A binder for this LytTR family transcriptional regulator from Lachnospiraceae had to cover a chemically mixed surface of strands and loops, where acidic and basic side chains lay among small, aliphatic and aromatic ones. Burying such a surface releases water from its nonpolar parts but also strips it from charged groups, which then need other partners. All structures and binding effects described here were computed, and none was measured in an experiment.

The target sequence was: MKIKMEIDENLQEEEIIVRCRELSDDVVAMQRRIAEAVHAGMRLTVTRGDLEYFLPLNEILFFETADSVVAVHTATQIYETHLRLYELEKMLPGSFLRVSKSCIMNTGIIRSVRKNITGASEVEFTDSVKKAYVSRSYFKVLTDKLEEKRLKK

The starting design, a 65-residue minibinder, was: QRKPSDAEMEEAREYFRRMLREPGGSPRIKKHIARRYIEHQAGGDPEAKRRLEELFAELFREANQ

A model of the two together, with the target as the first chain:
Amino acid sequence: MKIKMEIDENLQEEEIIVRCRELSDDVVAMQRRIAEAVHAGMRLTVTRGDLEYFLPLNEILFFETADSVVAVHTATQIYETHLRLYELEKMLPGSFLRVSKSCIMNTGIIRSVRKNITGASEVEFTDSVKKAYVSRSYFKVLTDKLEEKRLKK
Amino acid sequence: QRKPSDAEMEEAREYFRRMLREPGGSPRIKKHIARRYIEHQAGGDPEAKRRLEELFAELFREANQ
């Protein structure tokens, strides 16, 4: 496999391109590991009271609209952001998934999902008792995402 | 139609206490979180909802004194 560097001073945004003959399971797994490496140092600016925090993405369990703001949940704290969920969807890596009109979850740290046929299903996260909810219409999207992660190791 | 057991009420009490003690989140955000939890746990049963709301209101008052 070749690794190449191209310099283009006109790029609007840095990019990594994987060129392959086919989308094998090995190529997909490699792309996922590259994405994880790229995102390892990423932080989101959030607030709590009068303070700004630079929160590592891997500490975030989920985002939830609450009143006029978006609450940002870690295992132990609640922060706020002025970004809307649709803006967050564009910025966040693919491990963060929109699961309702009001919620985005970090699917990499979901511990359990309790299916509810008649309503929103309950989700719990690793090392936390916090609960978040996936709507019925998003349930399959979530379970498909979780299945993809399990098969990729 | 469905009443919460003593065990379910104790689980809810612990959940509310942890959430209310947690740093961050305005009172309005914490009330919103509680409302979502109560609606899910009550499953549409008005009596279950009422009992959970009373429990949260009690704990909310304690936390804000």

The binder met the target through its first helix, its second helix and the loop between them. Each new design carried a single change in the binder and was compared with its parent, the best design up to that point.

The first design had phenylalanine in place of Ile29, a second-helix residue that packed against the target's Ala66, Val69 and Glu80. Predicted affinity decreased sharply. No reliable binding arrangement emerged, so the ring's contacts were unknown, although it may have suited the space less well than a branched aliphatic group.

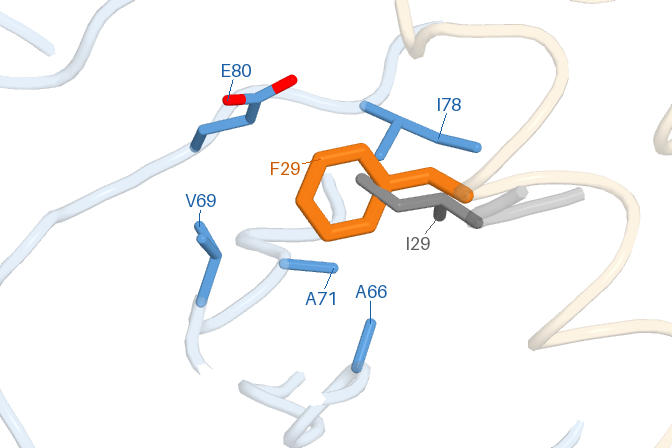
Phenylalanine (orange) in place of Ile29 (gray), with the target's Ala66, Val69, Ala71, Ile78 and Glu80 in blue. These views use one predicted model apiece and draw its polar contacts as dashes; some don't hold up in repeat predictions, and the text doesn't count them.

Farther along that helix, methionine in place of Gln41 altered a side chain that only grazed the target's Glu122. This design came out behind in the prediction. Methionine found no lasting contact, and the binder's Tyr15 and Tyr37 left the target's Lys131. An amide was probably a better neighbor for the carboxylate.

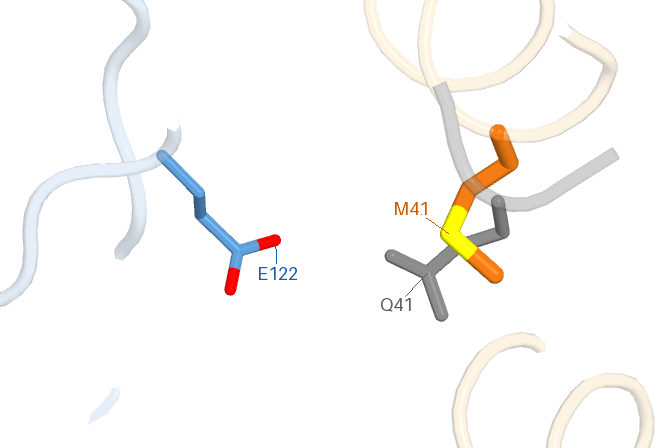
Methionine in place of Gln41, shown with the target's Glu122.

The adjacent His40 lay against the target's Glu122 and Tyr133 and hydrogen-bonded to the backbone of Ala120. With phenylalanine in place of His40, predicted affinity increased, and the design became the parent. The ring kept those neighbors and also reached Arg114, Lys115, Asn116 and Ser121, while the residue's backbone hydrogen-bonded to Asn116. Broader packing, with a lower cost of shedding water, probably outweighed the loss of histidine's bond.

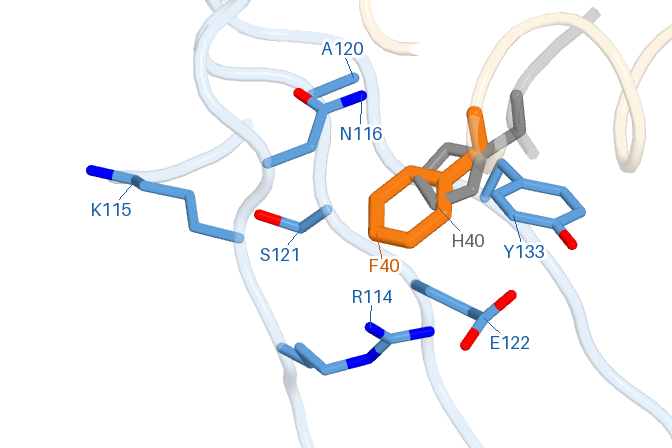
Phenylalanine in place of His40, with target residues including Asn116, Ala120, Glu122 and Tyr133.

Lysine in place of Phe40 put a flexible cation where the ring had spanned this patch. The design fell far behind in the prediction, and its position on the target was uncertain. Lysine lacked a flat packing face and may also have been repelled by the target's Arg114 and Lys115.

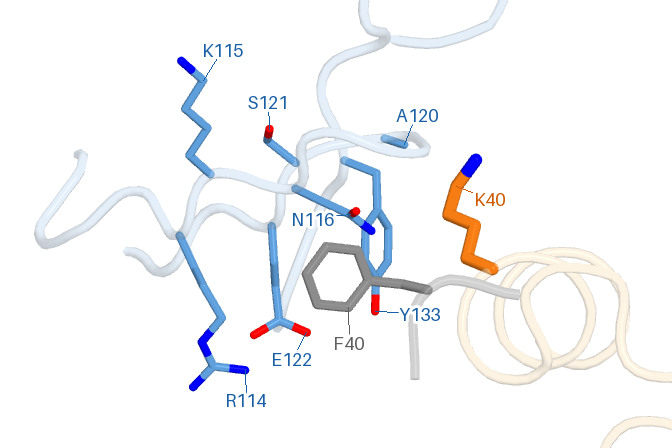
Lysine in place of Phe40, with target residues including Arg114, Lys115 and Glu122.

In the connecting loop, methionine in place of Gly24 added a side chain where the binder had brushed the target's Arg48 and Ile78. A large decrease in predicted affinity followed. Methionine packed against Arg48 and Gln77, but the binder's Glu22 lost its hold on Thr76 and Gln77. The loop may have needed glycine's small size or backbone freedom.

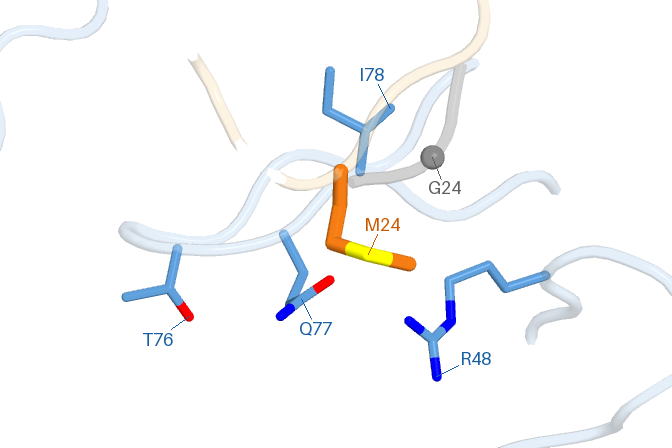
Methionine in place of Gly24, with the target's Arg48, Thr76, Gln77 and Ile78.

Phenylalanine in place of Ile29 was then tried in the Phe40 parent, where isoleucine touched the target's Ala66, Val69, Ala71 and Glu80. The design came out far behind in the prediction. The ring met the same residues, so the contacts did not explain the loss, though a poor fit of shape remained plausible.

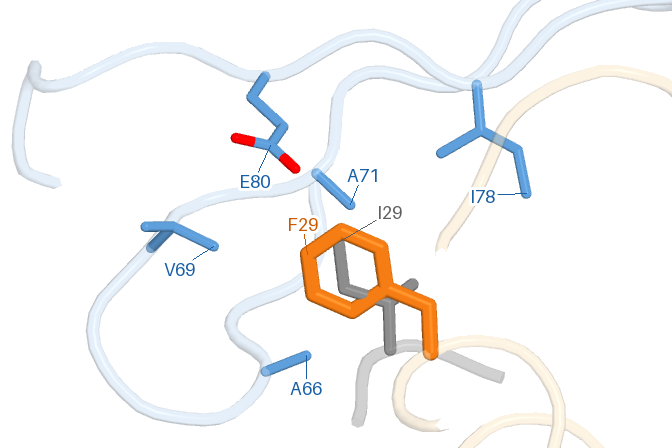
Phenylalanine in place of Ile29, with the target's Ala66, Val69, Ala71 and Glu80.

Tryptophan in place of Phe40 enlarged the ring lying between the target's Arg114 and Tyr133. Predicted affinity decreased steeply. The indole hydrogen-bonded to Glu122 but missed Arg114 and Lys115, and the binder's Gln41 lost the bond it made to Glu122 in the parent. The patch apparently selected for a particular ring size and shape.

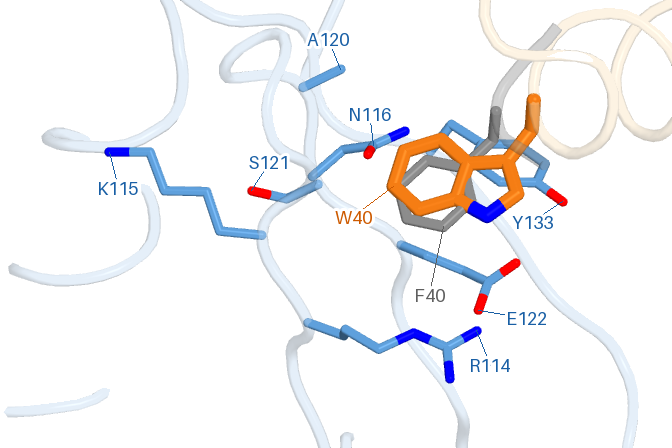
Tryptophan in place of Phe40, with target residues including Asn116, Glu122 and Tyr133.

Beyond the second helix, alanine in place of Gly44 added a methyl group to a loop residue that skimmed the target's Thr118. Predicted affinity was essentially unchanged, and the parent was retained. The contact remained marginal, suggesting that the methyl had little to bury.

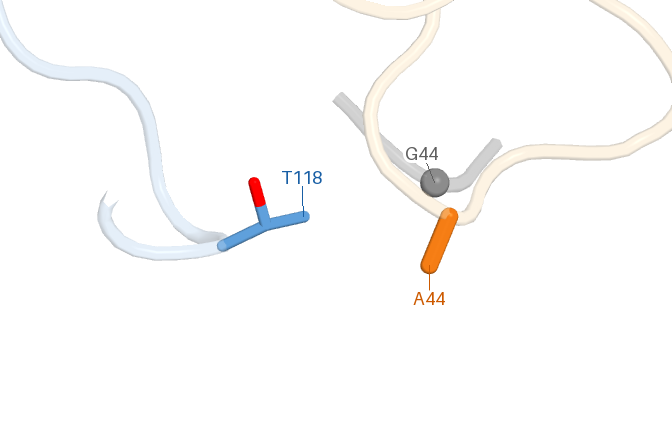
Alanine in place of Gly44, shown with the target's Thr118.

Back in the connecting loop, asparagine in place of Gly25 changed a residue in faint contact with the target's Ile78. Predicted affinity decreased. The binder shifted, and Asn25 hydrogen-bonded to the target's Arg48 as neighboring loop residues formed new bonds. However, the binder's Tyr15, Arg18 and Glu22 lost their packing against Lys131, Val129 and Thr76, respectively, which probably cost more than the new bonds supplied.

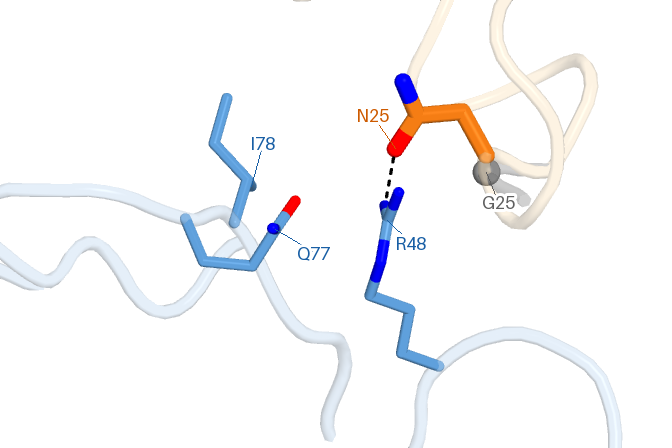
Asparagine in place of Gly25, with the parent overlaid on the new pose and the target's Arg48, Gln77 and Ile78 shown.

The next design carried methionine in place of Tyr37, a second-helix residue resting on the target's Lys131. It finished about level in the prediction and was not kept. Methionine packed against the target's Tyr133 instead, so one packing contact may simply have compensated for another.

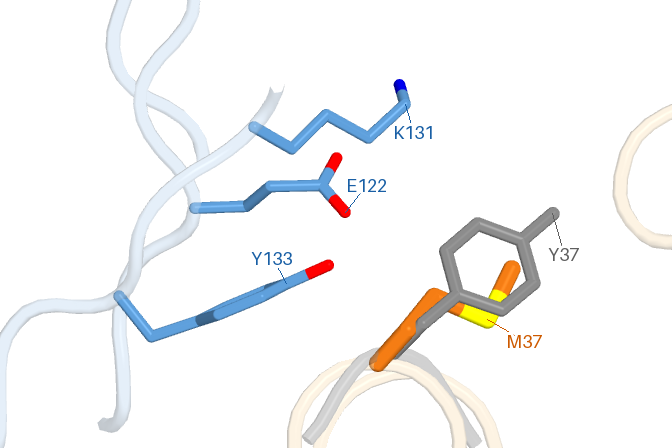
Methionine in place of Tyr37, with the target's Glu122, Lys131 and Tyr133.

Asparagine in place of Phe40 offered a short amide to the patch around the target's Asn116, Ala120 and Tyr133, which the ring had covered. The prediction put this design far behind. Only the contact with Tyr133 survived at this position, suggesting that asparagine was too small and polar to fill the site.

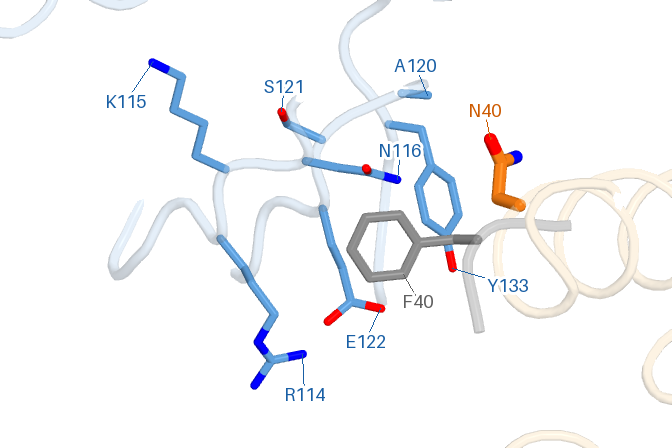
Asparagine in place of Phe40, with target residues including Asn116, Ala120 and Tyr133.

In the connecting loop, Glu22 packed against the target's Thr76, Gln77 and Ile78, hydrogen-bonded to the Gln77 backbone and formed a salt bridge with Lys130. The design with methionine in place of Glu22 came out ahead in the prediction and became the parent. Methionine gave up both polar interactions, kept the packing and extended it to Lys130, which the binder's Met19 now touched too. Lysine's hydrocarbon stem can serve as a nonpolar surface, and covering it may have been worth more than pairing with its charge.

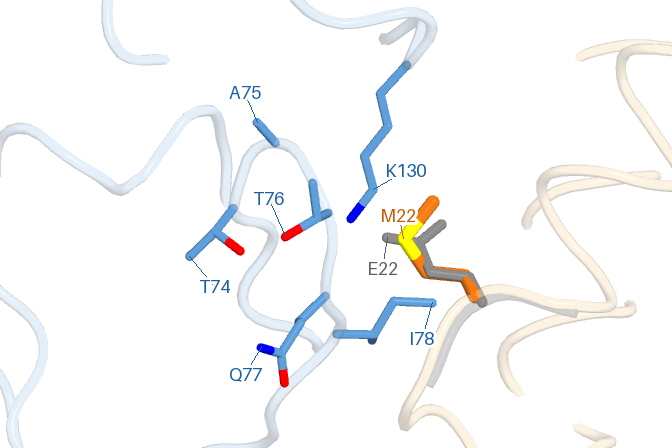
Methionine in place of Glu22, with target residues including Thr76, Gln77, Ile78 and Lys130.

Aspartate in place of Ser26 introduced a charge at a loop position that scarcely met the target's Glu80. Predicted affinity held roughly steady, and serine stayed. The two carboxylates lay close together, but water may have screened their repulsion.

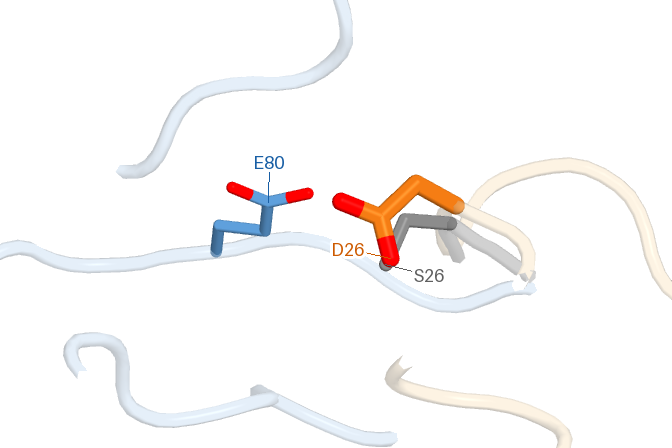
Aspartate in place of Ser26, shown with the target's Glu80.

On the second helix, arginine in place of His32 replaced a ring that touched the target's Ala66 and Asp67 and hydrogen-bonded to the latter. The prediction showed no clear difference, so the parent stood. Arginine kept the Ala66 contact and formed a salt bridge with Asp67, apparently an even trade for histidine's bond.

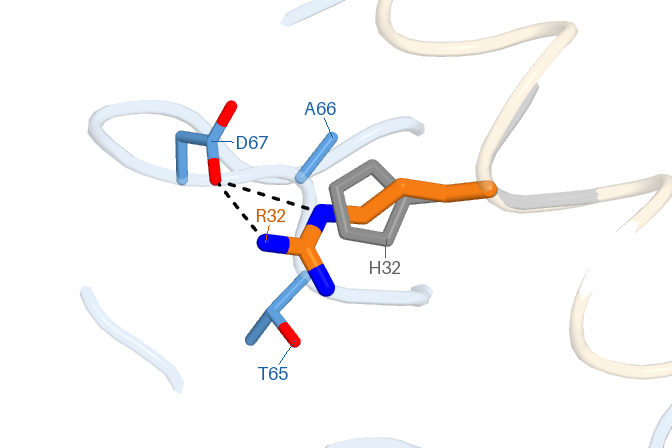
Arginine in place of His32, with the target's Thr65, Ala66 and Asp67.

Asparagine in place of Gly25 was revisited in the Met22 parent, where glycine still lay lightly against the target's Ile78. Predicted affinity decreased greatly. Asparagine made no persistent contact, the binder's Met22 lost its packing on Ile78, and Pro23 lost its backbone hydrogen bond to that residue. In both parents, replacing this glycine seemed to disturb the seating of the loop.

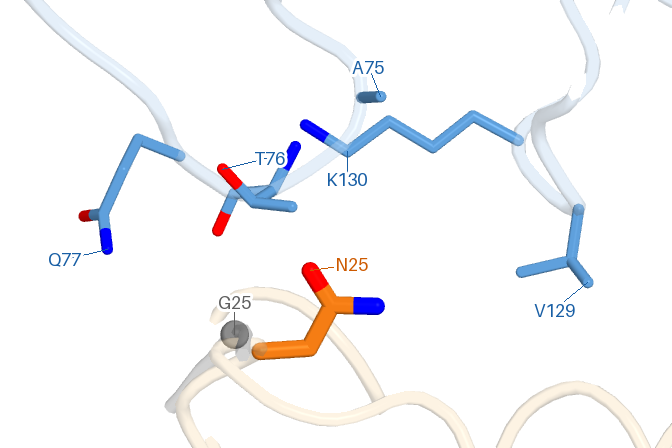
Asparagine in place of Gly25, with the parent overlaid on the new pose and target residues including Thr76, Gln77 and Lys130.

Leucine in place of Gly24 brought a branched side chain to the loop's glancing contact with the target's Arg48 and Ile78. This design trailed far behind in the prediction. No trustworthy pose was obtained, but as with methionine here, added bulk or reduced flexibility was a likely cause.

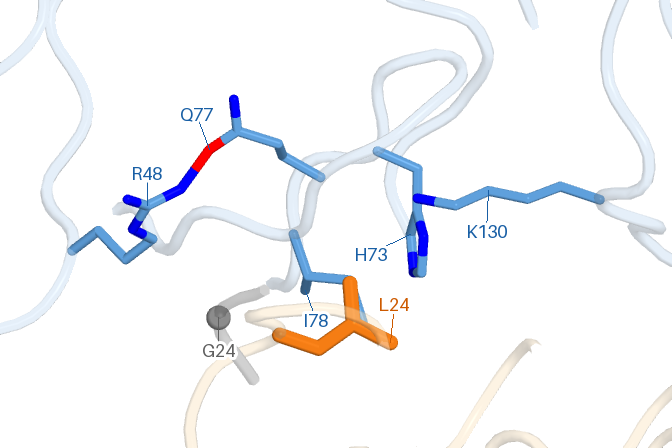
Leucine in place of Gly24, overlaid on the parent's pose, with target residues including Arg48, Gln77 and Ile78.

Asparagine in place of Lys30 shortened and neutralized a second-helix side chain that had only fleeting contact with the target's Ile78. Predicted affinity increased, and the change was carried forward. Asn30 itself had no stable partner on the target. Elsewhere, the binder's Ile29 gained packing on Ile78, Pro23 a backbone bond to Arg48, and Arg36 a bond to Thr65, while Ile33 left His73 and Arg36 left Ser102. The benefit was probably indirect, arising from a small resettling of helix and loop.

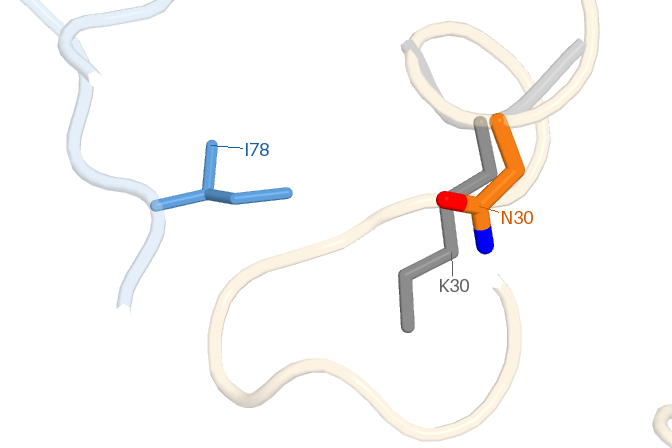
Asparagine in place of Lys30, shown with the target's Ile78.

Histidine in place of Arg28 changed a residue early in the second helix that lay against the target's Asp67. The design came out about even in the prediction and was not adopted. Histidine packed against Ala66 instead, suggesting that arginine's charge contributed little here.

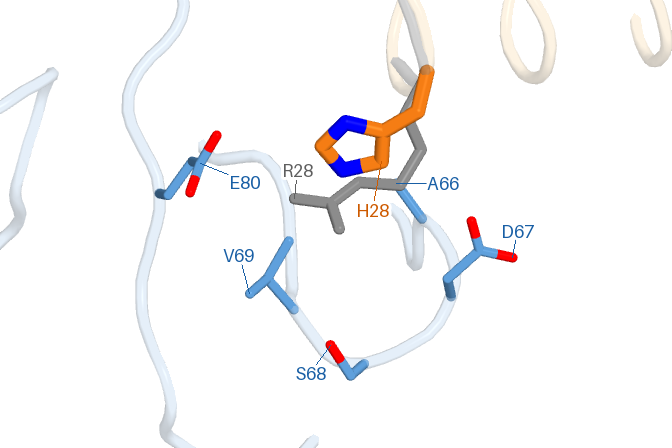
Histidine in place of Arg28, with target residues including Ala66 and Asp67.

The best design overall combined Met22, Asn30 and Phe40. It came out far ahead of the starting design in the prediction, with a confidently modelled interface.

Its sequence was: QRKPSDAEMEEAREYFRRMLRMPGGSPRINKHIARRYIEFQAGGDPEAKRRLEELFAELFREANQ

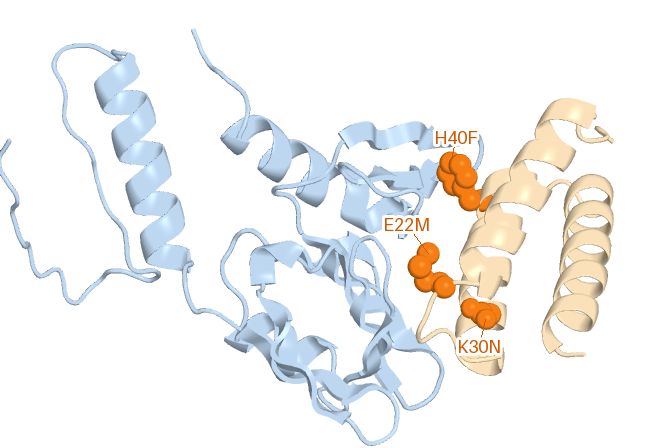
The final complex, with the target in pale blue, the binder in pale orange and the changed side chains as orange spheres.

For this target, the predictions favored nonpolar side chains of the right shape, even among charged neighbors. Binder position 40 called for phenylalanine against the patch containing the target's Asn116, Ala120 and Tyr133. Histidine did less well, and lysine, asparagine and tryptophan far less well. Position 22 favored methionine across the target's Thr76, Gln77, Ile78 and Lys130, and position 29 favored isoleucine over phenylalanine beside Ala71, Ile78 and Glu80. The loop did best with glycines at 24 and 25, with the binder's Pro23 backbone bonded to the target's Ile78 and Arg48.

Around these positions, the predictions preferred glutamine to methionine at 41, beside the target's Glu122, and asparagine to lysine at 30. The binder's Arg36 kept its salt bridge to the target's Glu64, although alternatives were not tested. Positions 26, 28, 32, 37 and 44 tolerated the substitutions tried, without gain. The changes to avoid were those that misfit the packing sites or replaced the glycines at 24 and 25, even when they added a hydrogen bond.